Designing a minibinder against the ribosomal silencing factor RsfS

The surface covered by the binder is a stretch of beta sheet with neighboring loops and a short helical segment, offering a mix of aromatic, aliphatic and charged side chains. It belongs to the ribosomal silencing factor RsfS from Alphaproteobacteria.

Target sequence: MSYEIPNQHKDPAVQAIVNSLEDNKAENVTVIPLKGKAEFAEFMVVASGRSNKHVDSVSEKVYRDLKSQKHFVHKPEGKPLCDWTVIDAGHVLVHIFRNEVREVYDLEKLWSEDFTNINTAS

Starting binder, a helical protein of 91 residues: PSEKDEEALEEVLEAIKEAGEIMMRLLKKAEEDPEAKEELLEEAKEEEKEYKEKVKKIAEESEDPEVEKRVIRRGGVGIALLKNAIEILKQ

Backbone model:
Amino acid sequence: MSYEIPNQHKDPAVQAIVNSLEDNKAENVTVIPLKGKAEFAEFMVVASGRSNKHVDSVSEKVYRDLKSQKHFVHKPEGKPLCDWTVIDAGHVLVHIFRNEVREVYDLEKLWSEDFTNINTAS
Amino acid sequence: PSEKDEEALEEVLEAIKEAGEIMMRLLKKAEEDPEAKEELLEEAKEEEKEYKEKVKKIAEESEDPEVEKRVIRRGGVGIALLKNAIEILKQ
Repeated sequence: MSYEIPNQHKDPAVQAIVNSLEDNKAENVTVIPLKGKAEFAEFMVVASGRSNKHVDSVSEKVYRDLKSQKHFVHKPEGKPLCDWTVIDAGHVLVHIFRNEVREVYDLEKLWSEDFTNINTAS
Repeated sequence: PSEKDEEALEEVLEAIKEAGEIMMRLLKKAEEDPEAKEELLEEAKEEEKEYKEKVKKIAEESEDPEVEKRVIRRGGVGIALLKNAIEILKQ
């Protein structure tokens, strides 16, 4: 049994986001580093919810978790439909999709060379 | 945040969704007709220009300067989608 603590991400905000998404059963959590590739953020984090209501609840929990941990974060956007929500955490943008919507955008494929994927739900 | 601020944040999300749909349509067309790639590349460049102007206009409609910054930052996702379509079409 390995005792090593997983060290998949060095950025504290990204790690907090990933932990919150996993704790709330978001699926297929993927971190996309953007430094040197895009100007709008340093990271994107992409995850899936099983339903519009699940996307909504995960979005709220991520927001509350980040706020309670004193990370910069704005209220989730994309309500009330919640087929795609966005959480602006400053240098990190979090995208939470229903699965079918996520496949349309395929954001992680676009920049995913040499990136670390965090998919602990599977 | 005002009603205009909330509307601007939702409008940029819709614009991003539209940019993604455009990217997917262009890439599908190029896969179906590789000889059209040069025309599709020019279309993608024009779509990126139009998208940038759309985000700028949405941002200018907001009232809170912090919302304006958030709209512009959020809108960068659509720019990235369209730039990636451009890079694929160049190959």

Every structure here, and every gain, loss or tie, is a computational estimate rather than a measurement. Each candidate is made by mutating the current lead, the best binder so far, and is compared with it. We begin from the starting binder, which has no reliable modelled position on the target.

The first candidate has valine in place of Leu13, aspartate in place of Glu18 and lysine in place of Arg74. It ranks about level with the current lead for predicted binding. These conservative mutations leave the binder's placement uncertain, and none is kept.

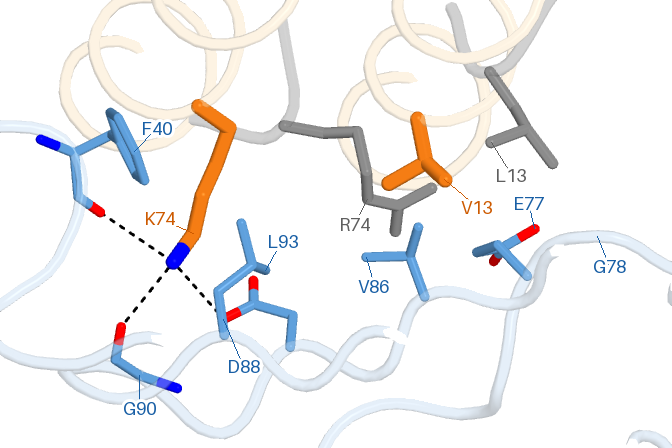
Lysine in place of Arg74 and valine in place of Leu13 near target Glu77, Val86 and Asp88, with old side chains gray, new ones orange and target residues blue. Each close-up shows one of several predicted models, with close polar atoms joined by dashes; the text goes by what most predictions agree on, which may be fewer bonds.

Introduce alanine in place of Leu13, and predicted binding declines. Alanine removes most of a hydrophobic side chain from helix 1, but without a trustworthy complex we cannot name a lost contact.

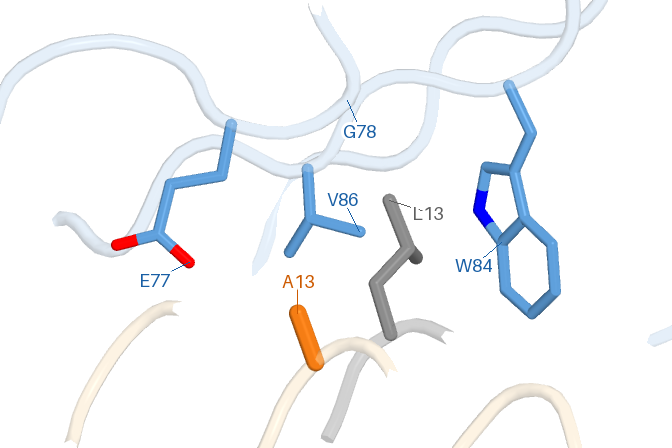
Alanine in place of Leu13, with target Glu77, Trp84 and Val86.

Glutamine in place of Arg70 against the current lead: the predicted advantage goes to the lead. Helix 3 loses a positive charge, and the binder still finds no definite position.

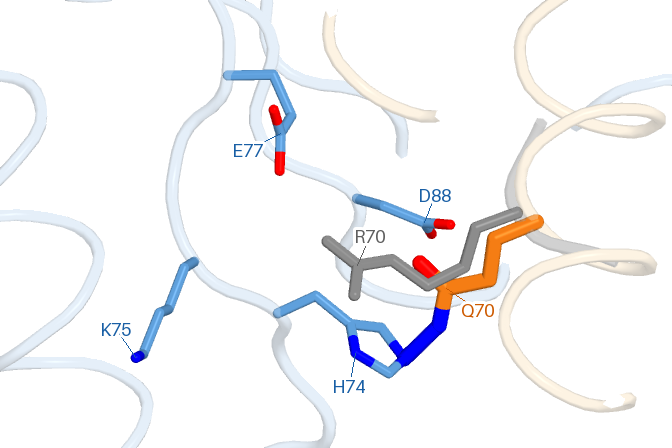
Glutamine in place of Arg70, with target His74, Lys75 and Asp88.

Incorporating lysine in place of Arg74, valine in place of Gly76 and isoleucine in place of Leu81 is expected to reduce affinity. Beta-branched residues suit helices rather poorly, though no dependable interface is available to explain the result.

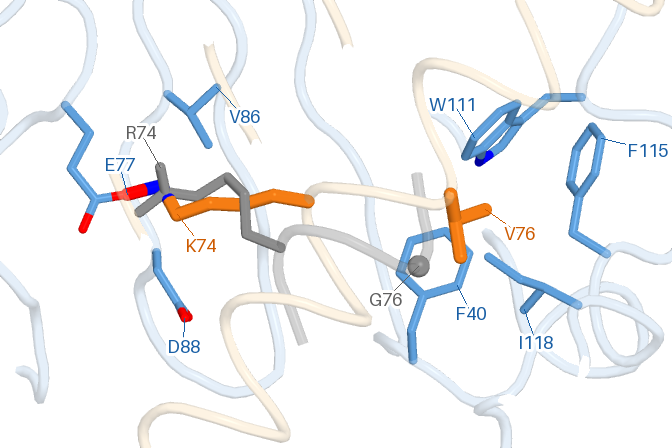
Lysine in place of Arg74 and valine in place of Gly76, with target Phe40, Asp88 and Trp111.

Think of isoleucine in place of Leu13 as roughly neutral for predicted binding. Size and hydrophobicity are preserved, docking stays unresolved, and the starting binder remains the current lead.

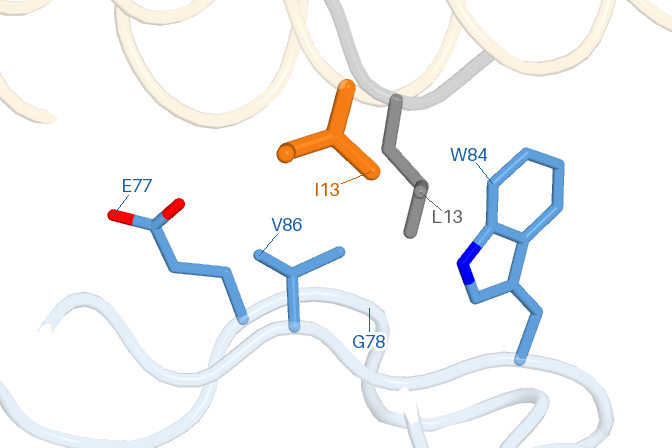
Isoleucine in place of Leu13, with target Glu77, Trp84 and Val86.

The next candidate has lysine in place of Glu10, methionine in place of Ile16 and serine in place of Arg70. It ranks far above the current lead for predicted binding. A well-defined complex now appears: Ser70 hydrogen-bonds to target Asp88, Met16 lies against target Trp84, and Lys10 grazes target Glu77. A small hydroxyl suits a carboxylate, and flexible methionine suits an aromatic ring, but we cannot divide the credit. All three mutations are carried forward.

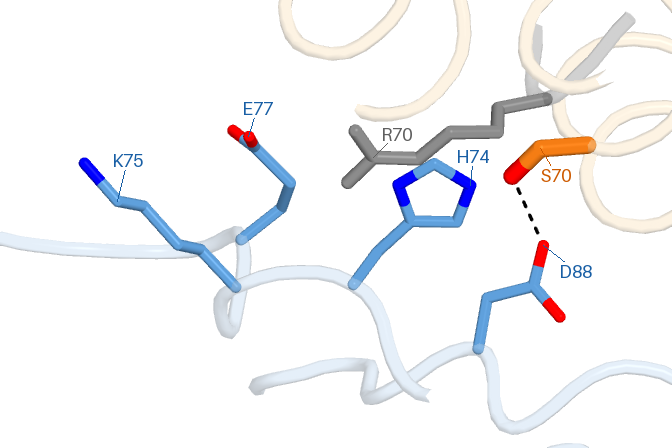
Serine in place of Arg70, with target His74, Glu77 and Asp88.

Introduce lysine in place of Leu9, lysine in place of Glu21 and tyrosine in place of Arg73, and predicted binding falls sharply. In the current lead, Leu9 rests on target Glu77 and Glu21 brushes target Tyr105. Arg73 forms a salt bridge with target Asp88, hydrogen-bonds to the backbone of target Gly90, and packs against that glycine and target Phe40. The candidate has no reliable placement. Tyrosine cannot supply the salt bridge, a plausible cause, though it is not tested alone.

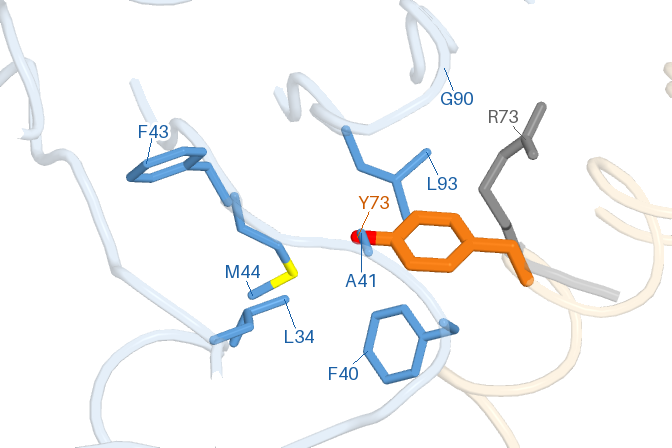
Tyrosine in place of Arg73, laid onto the earlier design's pose, with target Phe40, Gly90 and Leu93.

Arginine in place of Lys17 against the current lead: the lead has the predicted advantage. Both residues pair with target Asp83 and lie on target Trp84, but arginine loses lysine's hydrogen bond to the Trp84 backbone. Shape appears to matter here as well as charge.

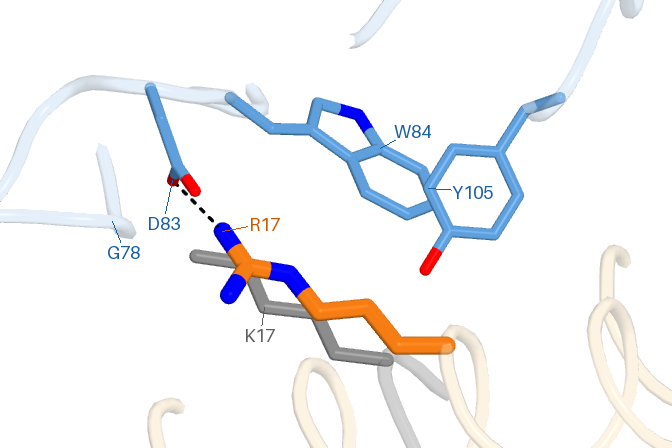
Arginine in place of Lys17, with target Asp83, Trp84 and Tyr105.

Incorporating methionine in place of Leu81 is expected to boost affinity. Leucine only skims target Tyr105, Leu107 and Leu110, whereas methionine settles against Leu107, probably because its unbranched chain reaches further. Elsewhere, binder Glu6 gains a salt bridge to target Lys75 and binder Glu66 meets target Phe72, while binder Leu13 leaves target Val86. This candidate becomes the current lead.

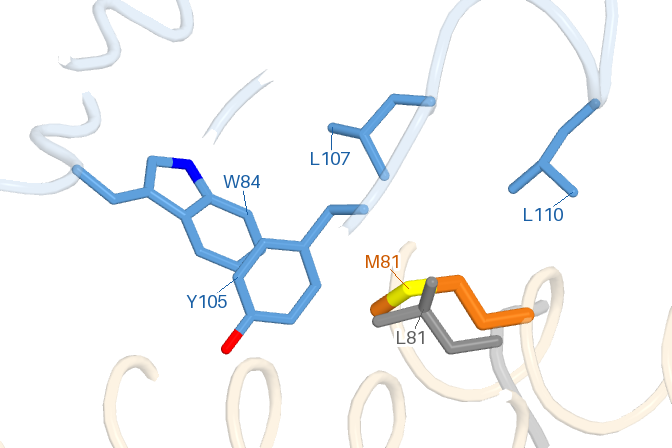
Methionine in place of Leu81, with target Tyr105, Leu107 and Leu110.

Think of histidine in place of Asn84 as a predicted downgrade. Either binder residue sits against target Leu110, so the contacts do not explain the loss.

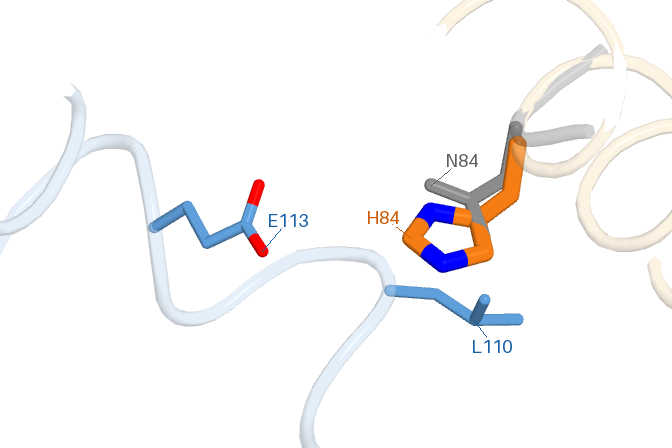
Histidine in place of Asn84, with target Leu110 and Glu113.

With arginine in place of Met23, the candidate ranks far higher than the current lead for predicted binding. Methionine hardly reaches target Tyr105, while arginine packs against target Leu110. Remember that arginine has a long hydrocarbon stem, which may cover the leucine while the charged tip stays in water. Binder Leu13 also gains contact with target Trp84, although the bridge from binder Glu6 to target Lys75 disappears. Arg23 joins the current lead.

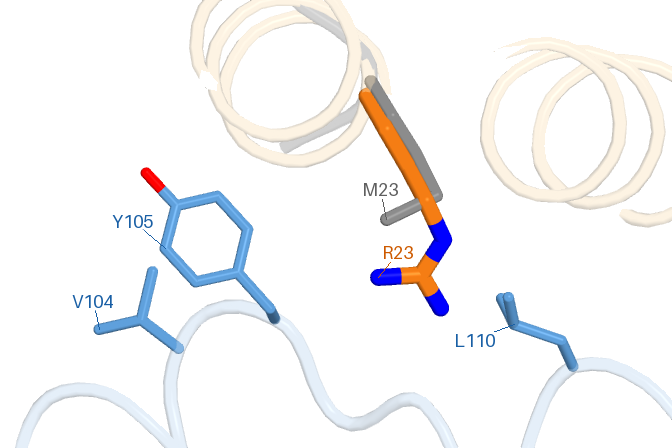
Arginine in place of Met23, with target Val104, Tyr105 and Leu110.

Introduce phenylalanine in place of Leu13, and predicted binding hardly shifts. The ring keeps leucine's contacts with target Glu77 and Trp84 and adds Gly78 and Val86, but binder Lys17 comes away from target Tyr105. Gain and loss may cancel, and leucine stays.

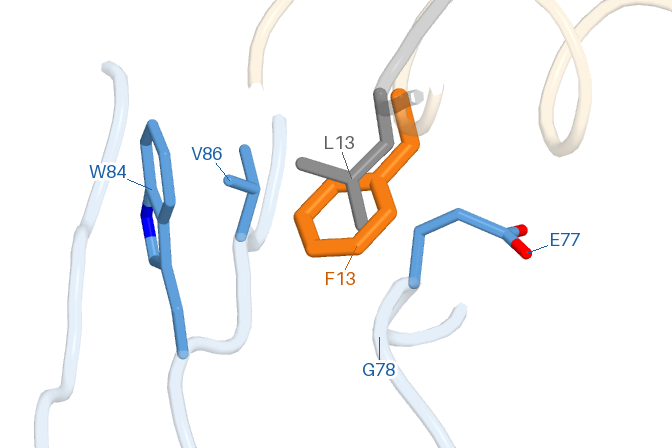
Phenylalanine in place of Leu13, with target Glu77, Gly78, Trp84 and Val86.

Tyrosine in place of Val77 against the current lead: a large predicted advantage to the lead. Valine nestles among target Phe40, His95 and Leu107. Tyrosine keeps Leu107 but trades the others for target Met44, Trp84, Leu110 and Trp111, and binder Lys83 reaches target Ile118. Touching more residues is not the same as fitting, and the ring is probably too large for the space valine occupies.

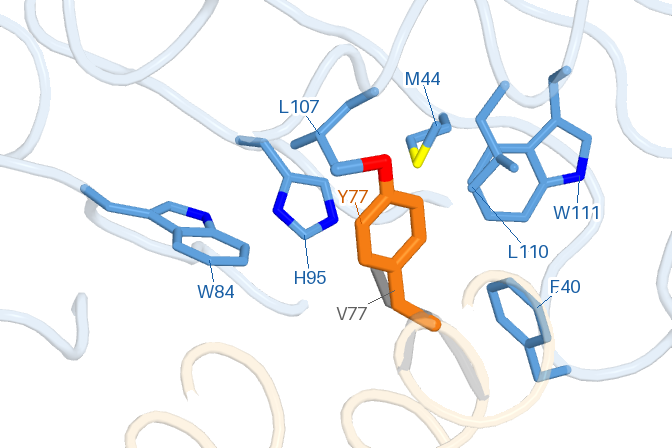
Tyrosine in place of Val77, with target Phe40, His95, Leu107 and Trp111.

Incorporating arginine in place of Lys17, asparagine in place of Arg23 and tyrosine in place of Arg74 is expected to reduce affinity greatly. Arg17 keeps the bridge to target Asp83 but loses target Tyr105, and the shorter Asn23 gives up target Leu110. Where Arg74 only skirts the sheet, Tyr74 packs on target Val86, Asp88 and Leu93 and hydrogen-bonds to the Asp88 backbone. Nearby contacts rearrange too. The earlier single mutations make positions 17 and 23 suspects, and the tyrosine's own effect remains unknown.

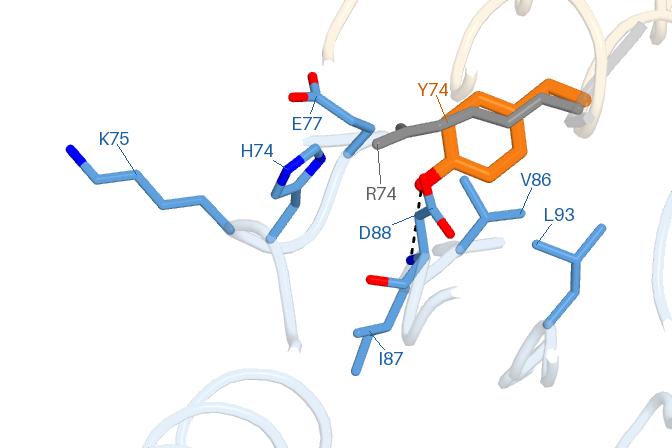
Tyrosine in place of Arg74, with target Val86, Asp88 and Leu93.

Think of isoleucine in place of Lys17, phenylalanine in place of Ile72 and leucine in place of Glu87 as a predicted downgrade. Two positions that had no steady contact now reach the target, Phe72 just touching its Phe40 and Leu87 resting on its Phe115. Ile17, however, keeps only target Trp84, losing Tyr105 and the Asp83 salt bridge. The added hydrophobic contact apparently does not compensate.

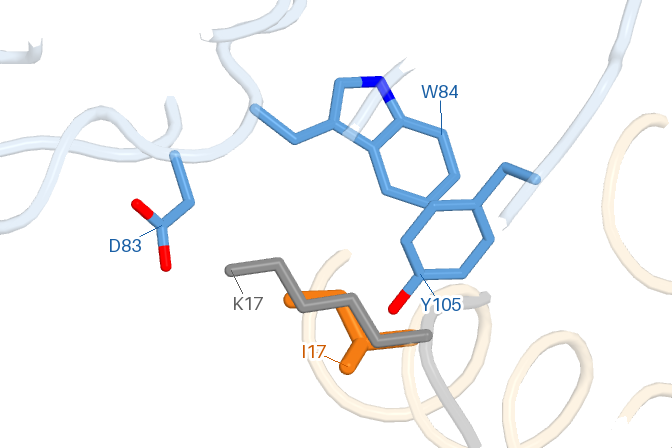
Isoleucine in place of Lys17, with target Asp83, Trp84 and Tyr105.

A candidate with glutamate in place of Lys10, alanine in place of Lys17 and lysine in place of Glu61 ranks far below the current lead for predicted binding. Position 10 still grazes target Glu77, now with a like charge, and position 61 stays off the interface. Ala17 loses the bridge to target Asp83 and scarcely reaches target Trp84 and Tyr105. That is the clearest structural loss, although the charge reversals may contribute.

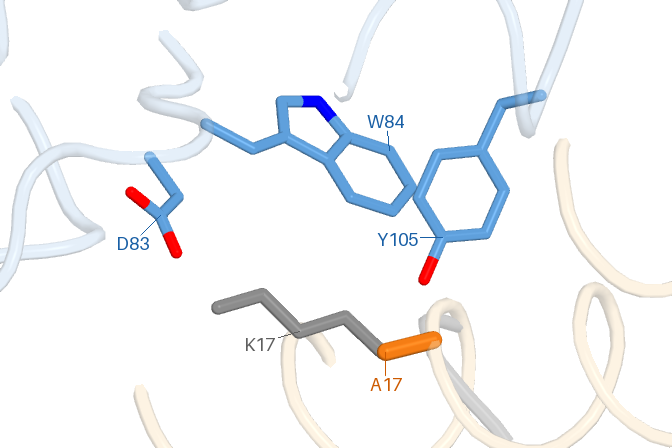
Alanine in place of Lys17, with target Asp83, Trp84 and Tyr105.

Introduce histidine in place of Leu9, aspartate in place of Glu66 and alanine in place of Val67, and predicted binding drops steeply. His9 adds target His74 to its contact with target Glu77, while positions 66 and 67 remain marginal. Binder Glu6 regains target Lys75, but binder Leu13 and Lys17 lose target Trp84 and Tyr105, respectively. This suggests a shift of helix 1, which we cannot assign to any one mutation.

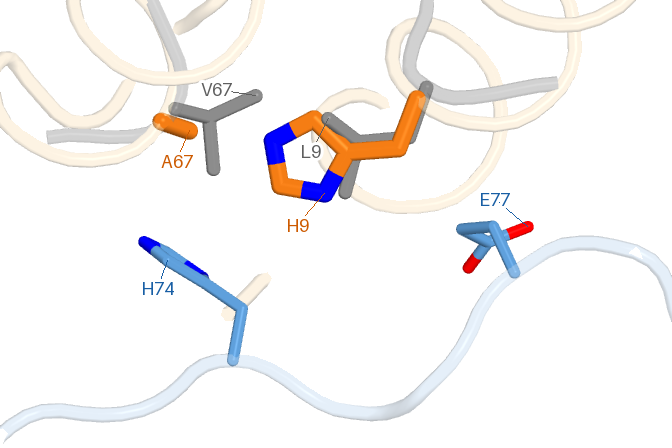
Histidine in place of Leu9 and alanine in place of Val67, with target His74 and Glu77.

Alanine in place of Leu13, lysine in place of Glu66 and tyrosine in place of Ala80 against the current lead: the predictions strongly favor the lead. There, Leu13 covers target Glu77 and Trp84, Glu66 brushes target Phe72 and His74, and Ala80 sits against target Trp111. The candidate no longer docks convincingly. Removing bulk at 13 and crowding the tryptophan at 80 could both contribute.

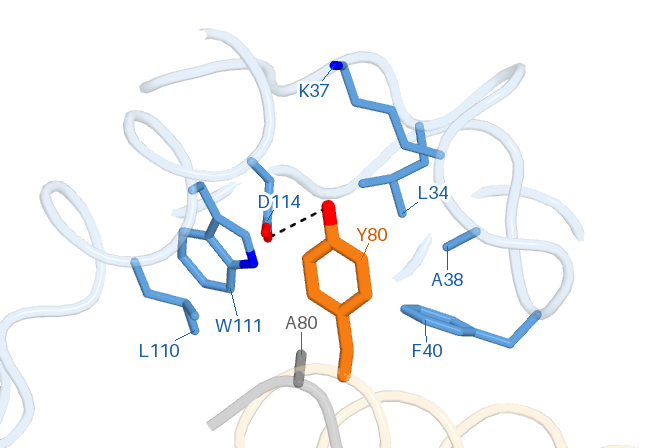
Tyrosine in place of Ala80, with target Phe40, Leu110 and Trp111.

Incorporating alanine in place of Met81 is expected to reduce affinity greatly. Methionine lies across target Leu107 and Leu110, whereas alanine only just reaches Leu110. Binder Leu13, Lys17 and Val77 also lose packing contacts. The order of methionine, then leucine, then alanine suggests that this position needs hydrophobic reach.

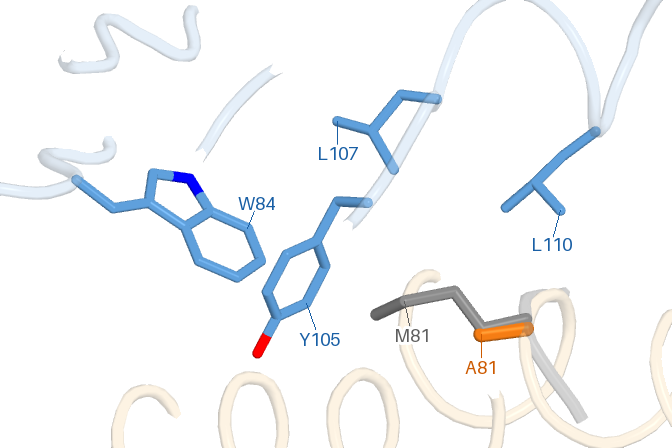
Alanine in place of Met81, with target Tyr105, Leu107 and Leu110.

The best design overall is the candidate that introduced Arg23, which also carries Lys10, Met16, Ser70 and Met81. Its modelled interface is well defined, and its predicted binding is far better than that of the starting binder.

Final sequence: PSEKDEEALKEVLEAMKEAGEIRMRLLKKAEEDPEAKEELLEEAKEEEKEYKEKVKKIAEESEDPEVEKSVIRRGGVGIAMLKNAIEILKQ

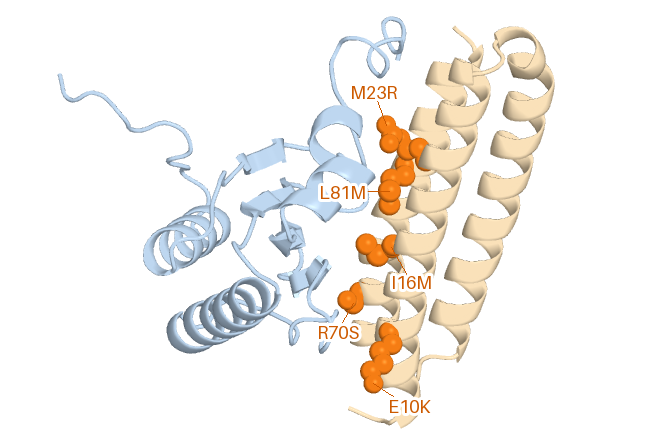
The final complex, with the target pale blue, the binder pale orange and side chains that differ from the start as orange spheres.

What does this target want? The predictions favor a binder whose helices 1 and 3 cover its hydrophobic patch with closely fitted side chains. On helix 3, that means a compact valine at 77 among target Phe40, His95 and Leu107, and a long methionine at 81 over target Leu107 and Leu110. On helix 1, it means arginine at 23 against target Leu110 and a sizeable hydrophobic residue at 13 which, with Met16, covers target Trp84.

The favored design also meets two target aspartates: binder Lys17 pairs with Asp83, and binder Ser70 and Arg73 engage Asp88. Support for Met16, Ser70, Arg73 and the small Ala80 against target Trp111 is less direct, since it comes from modelled contacts and combined mutations. The predictions argue against tyrosine at 77, alanine at 13 or 81, histidine at 84, and replacing Lys17, even with arginine.